Shaping a minibinder against a DUF3841 domain

The binder covered a surface of a DUF3841 domain-containing protein from Planctomycetia that combined a cluster of aromatic side chains, a partly polar helix and several loops bearing charged residues.

Target sequence: MELWTIQTEPAWRSLQERGYLRATRAHADRDLLPAYDWMAAQMKERIGPPRSSKSSVPLWAWQQYDGIERRRPDLRRAWHLPRGTHGVRVGFEIPDDQVLLSDFQSWHYVLNYSYLATSESDAEAFDARFPEFLCCSWSNPSDDPCVRSLVEESWQRIFDLDWYDPYVTAVKAEKSIQATFWQLDWDQVTSVDPFVAR

The starting binder, with 77 residues and three helices: DEEEEEFRRYRRQLKQQRKFYDRLESSNDPRIDKDSLDELKELLDEAEELFKDGDDRVDETMFELFGIVSRFIFYYV

This is the structural model for those sequences.
Amino acid sequence: MELWTIQTEPAWRSLQERGYLRATRAHADRDLLPAYDWMAAQMKERIGPPRSSKSSVPLWAWQQYDGIERRRPDLRRAWHLPRGTHGVRVGFEIPDDQVLLSDFQSWHYVLNYSYLATSESDAEAFDARFPEFLCCSWSNPSDDPCVRSLVEESWQRIFDLDWYDPYVTAVKAEKSIQATFWQLDWDQVTSVDPFVAR
Amino acid sequence: DEEEEEFRRYRRQLKQQRKFYDRLESSNDPRIDKDSLDELKELLDEAEELFKDGDDRVDETMFELFGIVSRFIFYYV
Repeated sequence: MELWTIQTEPAWRSLQERGYLRATRAHADRDLLPAYDWMAAQMKERIGPPRSSKSSVPLWAWQQYDGIERRRPDLRRAWHLPRGTHGVRVGFEIPDDQVLLSDFQSWHYVLNYSYLATSESDAEAFDARFPEFLCCSWSNPSDDPCVRSLVEESWQRIFDLDWYDPYVTAVKAEKSIQATFWQLDWDQVTSVDPFVAR
Repeated sequence: DEEEEEFRRYRRQLKQQRKFYDRLESSNDPRIDKDSLDELKELLDEAEELFKDGDDRVDETMFELFGIVSRFIFYYV
């Protein structure tokens, strides 16, 4: 499949010099690591383990940045990197079985340790039944193993890109679809577009 | 109608974005870019205000907000 990743100039140079790019766990935000560890566990189960034992957190790319008509990230937007940063949009081709796709908006429920409801009424029912869950987080998870299982099971829906509910998700053609994978190889690169973040 | 559905989706998305911001803001991790965090806060505050007022400019602000959020999630190489 064709994907696009936004990288800083130093990360781009590293890919050119080494012939590959991997994510560095030590560079990840410590507060986001539990969610990244969850995604890495999903990747190991769904697309297999990394080729390197050094790869313990995902690399990220866009499969579909802003719907099917705008799959490639638009470099005229200021948000990709901090203002004034020298970056590169890297287009690449990677085998489908090396990539795990998920809904970018639904991924926030994993990041935030939140129940991903199937509908507005399901969300209301969950909140009414488990009001104490509002105070739970990755650093202070629920004590109830049934609640933890219910919430974690709900997160599997982020990988169902055909899932649609008018109040919870966009239709697939309008979704922002993120990609997680273990490694980018130099020979996979199909396009390189340098920019300065606005 | 489609506008009502989008409005309810924005409510849920804004709730999640506020949770995300609050977690980053309370973090002691020195690697979090403070200028980027300030930009996130400004867009989130604007989006919440536009949403509350029913202002259709919320669409563009939500899109900008998603872009900045990806800055924190994707680029830690």

All structures and binding effects described here were computed, and would need to be confirmed by experiment. Each variant was built on and compared with the baseline, the best design up to that point. Changed residues belong to the binder, and the partners they touched belong to the target.

E5S shortened a glutamate in the first helix that rested against target Pro166 and Tyr167. In the prediction, this variant behaved as a binder equivalent to the baseline, and it was set aside. Ser5 retained only Pro166, suggesting that its reach to Tyr167 mattered little.

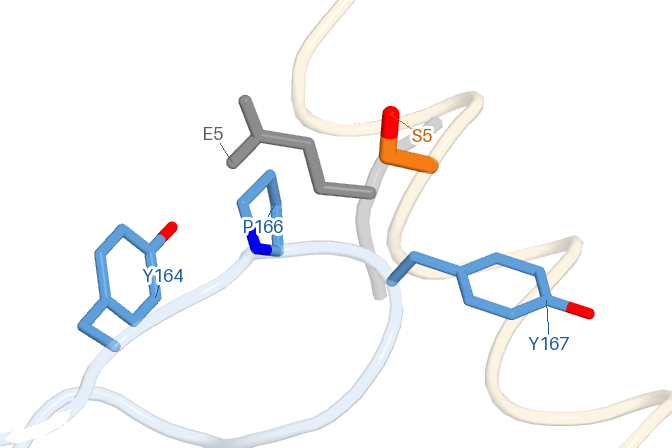
E5S near target Tyr164, Pro166 and Tyr167, with the old side chain gray, the new one orange and target residues blue. Each close-up shows one of several predicted models, with close polar atoms joined by dashes; the text counts only contacts that most of the models share.

F20E put an acid in place of a first-helix ring lying against target Leu32. For predicted binding, the change was detrimental, and Phe20 stayed. Glu20 touched Asn112 instead, while binder Gln16, Gln17 and Arg23 lost hydrogen bonds to the target. A charge probably suited this hydrophobic spot poorly and unsettled its neighbours.

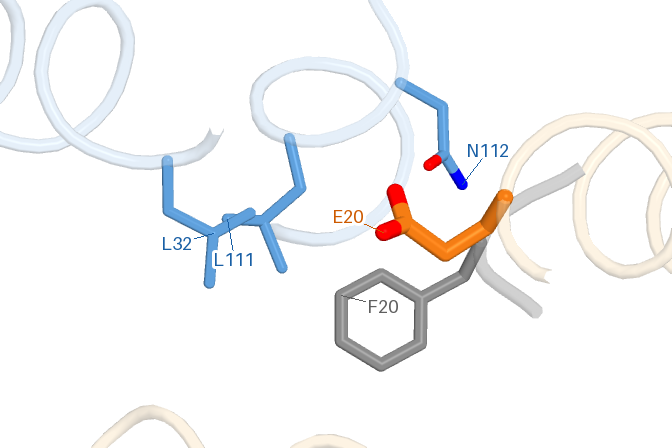
F20E beside target Leu32, Leu111 and Asn112.

R23Q+E60S altered Arg23, hydrogen-bonded to target Asn112 and the Leu111 backbone, and third-helix Glu60, which grazed Arg77. Affinity was expected to stay put, so neither change was kept. Gln23 made only faint contacts and Ser60 no lasting ones, implying that the arginine's bonds were dispensable.

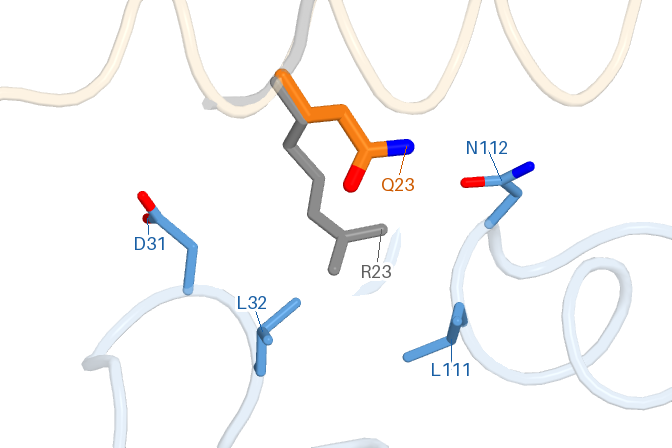
R23Q with target Asp31, Leu32, Leu111 and Asn112.

R31K+G67D changed a loop arginine that touched target His27 and bonded to the Ala26 and Ala28 backbones, along with a third-helix glycine that just reached Trp79. With both in place, the modelled binder engaged the target better, and it became the baseline. Lys31 kept His27 and Ala28, while Asp67 hydrogen-bonded to Tyr65 and lay against Trp79, which binder Leu43 now also met. Replacing glycine may have filled a gap and steadied the helix, although neither change was tested alone.

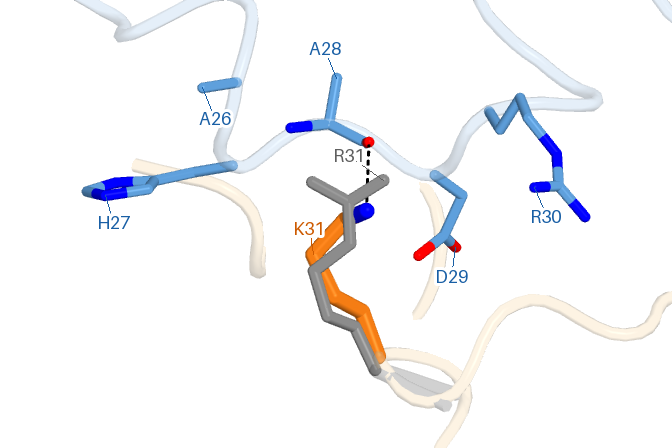
R31K alongside target residues Ala26 through Arg30.

Y76N removed a ring in the binder's tail that touched target Ala23, His27, Ala28, Tyr36 and Val57 and hydrogen-bonded to Trp60 and the Pro58 backbone. By the model's reckoning, this variant bound as well as the baseline, which was retained. Asn76 kept Ala28 and the Pro58 bond and added a backbone bond to Thr24, perhaps offsetting the lost packing.

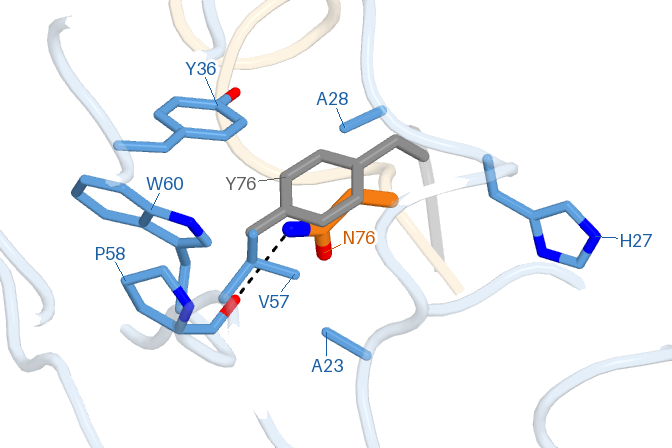
Y76N among target His27, Ala28, Tyr36, Pro58 and Trp60.

L43N+I73L replaced second-helix Leu43, which leaned on target Trp79, and third-helix Ile73, which sat against Trp60, Phe104 and Leu111 with its backbone bonded to Tyr36. The variant behaved as a severely compromised binder in the prediction and was dropped. Asn43 hardly reached Trp79, and Leu73 lost Leu111 and the hydrogen bond. Poorer hydrophobic fit at either site, or both, could have been responsible.

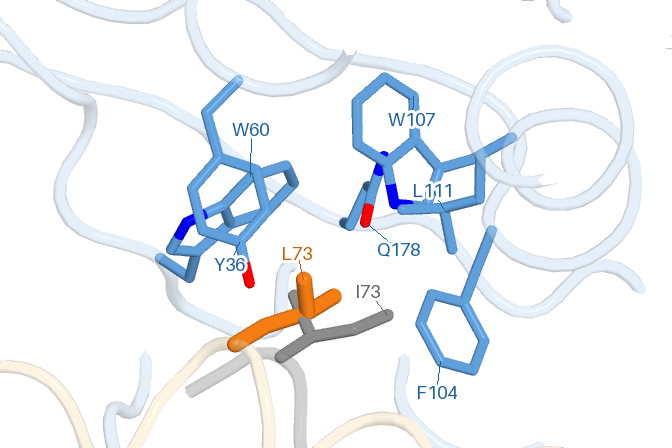
I73L among target Tyr36, Trp60, Phe104 and Leu111.

Q17F+F66W changed first-helix Gln17, hydrogen-bonded to target His108, and third-helix Phe66, which touched Gln105. For computed binding, the pair was neutral, and it was not adopted. Phe17 found no steady partner, whereas Trp66 spanned Phe104, Gln105 and His108, so a loss and a gain may have cancelled.

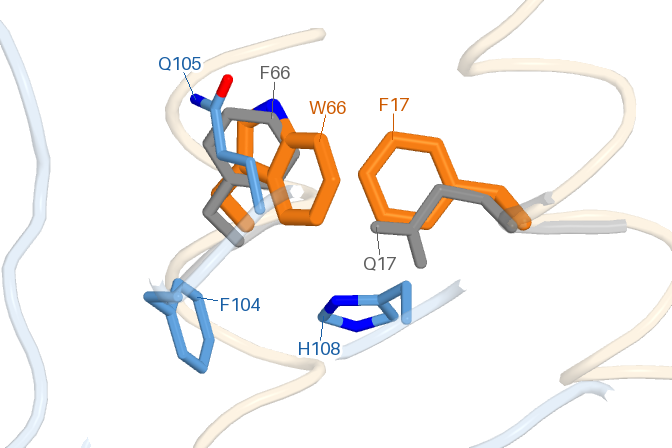
Q17F+F66W near target Phe104, Gln105 and His108.

N28G removed a loop side chain that only brushed target Arg30. Predicted affinity held roughly level, and Asn28 remained. Gly28 was equally peripheral, consistent with a side chain that contributed little.

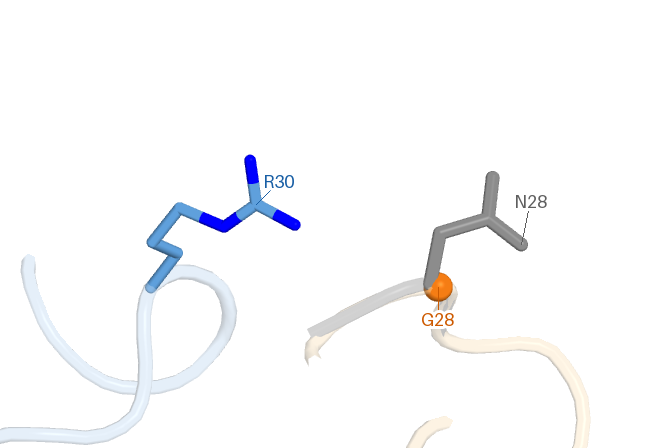
N28G next to target Arg30.

I73M+F74R changed neighbours facing the aromatic cluster: Ile73, against target Trp60, Phe104 and Leu111, and Phe74, against Trp60 and Trp62. In the model, the target was engaged about as well as by the baseline, and the pair was left behind. Met73 touched Tyr36, Trp60, Phe104 and Trp107, while Arg74 made only glancing contacts. The contacts did not explain why losing the ring was tolerated.

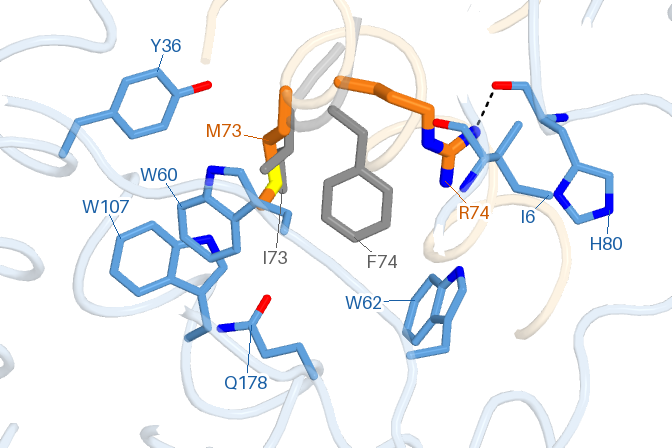
I73M+F74R among target Tyr36, Trp60, Trp62, His80 and Trp107.

Q17Y exchanged the glutamine bonded to target His108 for tyrosine. The model rated this variant a stronger binder, and it became the baseline, retaining R31K+G67D. Tyr17 lay against His108 and hydrogen-bonded to Gln105, while binder Gln13, Gln16 and Phe20 gained contacts along the same target helix. Tyrosine probably suited this partly polar surface by offering both a ring and a hydroxyl. Phenylalanine, lacking that hydroxyl, had not settled there, though it was tested only with F66W.

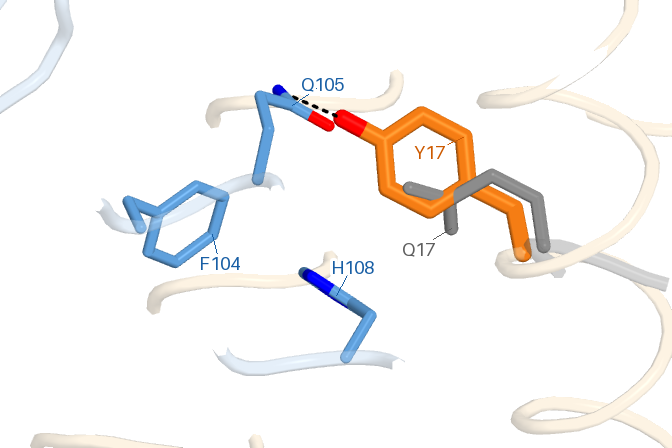
Q17Y near target Phe104, Gln105 and His108.

E39D+V77N altered second-helix Glu39, which touched target Trp79, and terminal Val77, loosely near Gln7, Ala11 and His27. The variant was predicted to be equivalent to the baseline and was not kept. Asp39 still reached Trp79, and Asn77 bonded to the Thr24 backbone, a gain perhaps offset by giving up bonds to water.

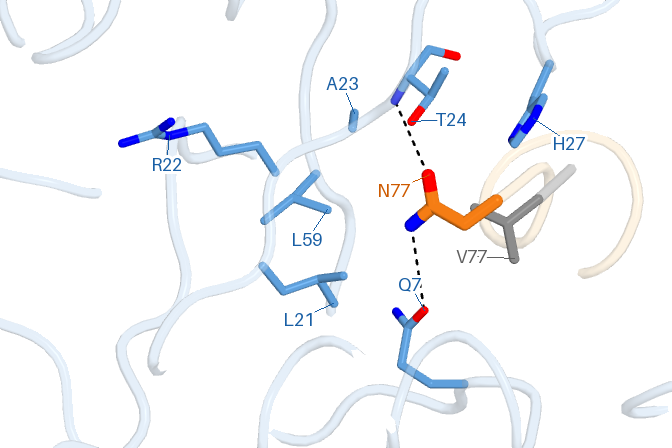
V77N near target Gln7, Thr24 and His27.

D33S+E64Q neutralized loop Asp33, which skimmed target Pro82, and third-helix Glu64, which touched and hydrogen-bonded to Trp79. The computed effect on binding was neutral, leaving the baseline unchanged. Ser33 had no regular partner, and Gln64 touched Trp79 without the bond, which therefore seemed inessential.

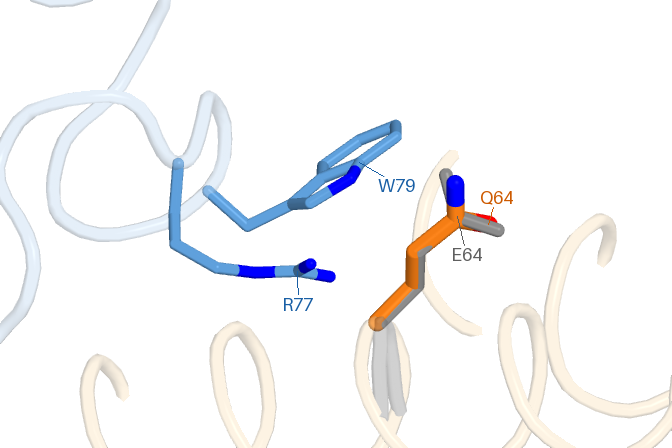
E64Q beside target Arg77 and Trp79.

Q16L+I73M replaced first-helix Gln16, which touched target His108 and Tyr109 and bonded to Asn112, and Ile73, then nestled against Trp60, Phe104, Trp107 and Leu111. Affinity was predicted to fall sharply, and the variant was discarded. Leu16 kept its packing and backbone bond but lost the side-chain bond to Asn112. Met73 traded Trp60 and Trp107 for His108, and the first helix lost contacts with target Tyr167 and Val168. Methionine's earlier tolerance cast suspicion on Q16L, but it had been tested in a different background, so the cause remained uncertain.

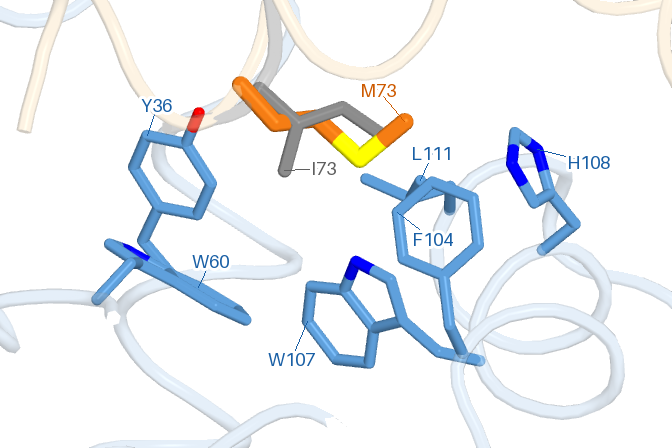
I73M among target Trp60, Phe104, Trp107, His108 and Leu111.

R23I+Y75M changed Arg23, by then bonded to the target Asp31 and Leu111 backbones, and tail residue Tyr75, which rested on Ile6. With these in place, modelled engagement matched the baseline, and neither was carried forward. Ile23 touched Asn112, Met75 reached Ile6, Gln7 and Leu81, and binder Leu24 met Leu32. Added packing may have balanced the lost bonds.

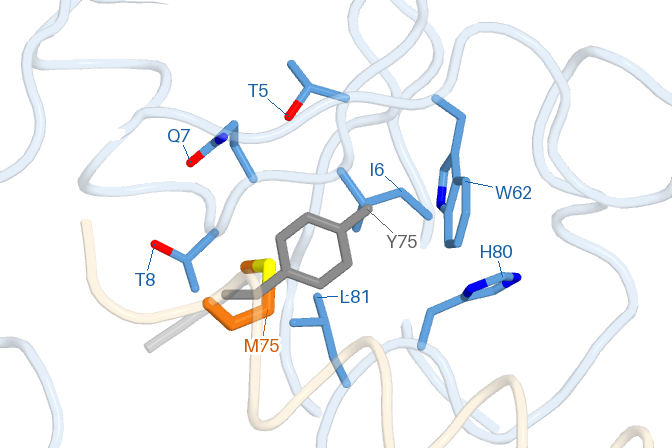
Y75M near target Ile6, Gln7 and Leu81.

E64D shortened the glutamate that touched and bonded to target Trp79. By the model's estimate, the variant was as good a binder as the baseline, so Glu64 stayed. Asp64 preserved both interactions and added a salt bridge to Arg77, possibly of little value with other binder acids already nearby.

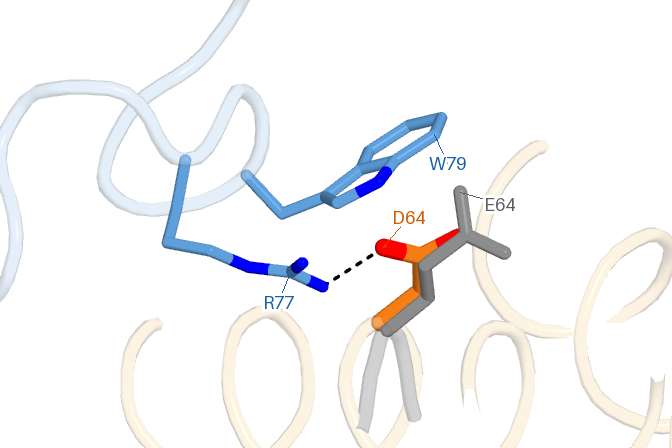
E64D beside target Arg77 and Trp79.

The best design carried Q17Y+R31K+G67D and was predicted to bind far better than the starting one.

Final sequence: DEEEEEFRRYRRQLKQYRKFYDRLESSNDPKIDKDSLDELKELLDEAEELFKDGDDRVDETMFELFDIVSRFIFYYV

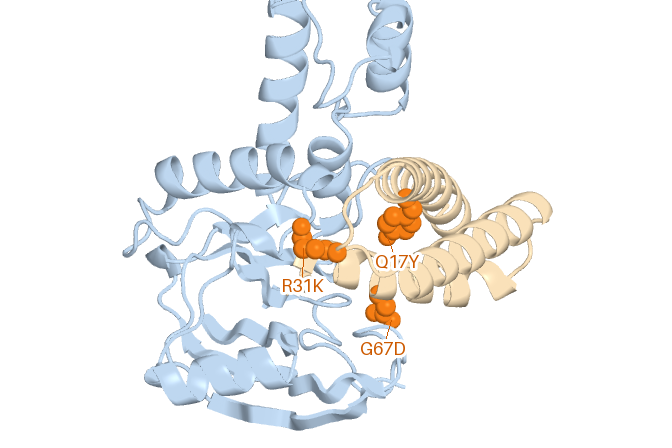
The final complex, with the target pale blue, the binder pale orange and the side chains changed by Q17Y+R31K+G67D as orange spheres.

Along the binder's first helix, the predictions favored a hydrophobic ring at position 20 against target Leu32 and Leu111, a ring that can hydrogen-bond at 17 for Gln105 and His108, and probably a polar amide at 16 for Asn112. They favored aspartate at 67, facing Tyr65 and Trp79, together with lysine at 31. Hydrophobic binder residues Leu43 and Ile73 covered Trp79 and the aromatic cluster, respectively. Binder Phe66, Phe74 and Tyr76 also lined that cluster but tolerated the replacements tried, and extra polar bonds from positions 64 and 77 brought no predicted gain. The predictions argued against an acid at 20, and against pairing a change at 73 with loss of either the hydrophobic side chain at 43 or the amide at 16.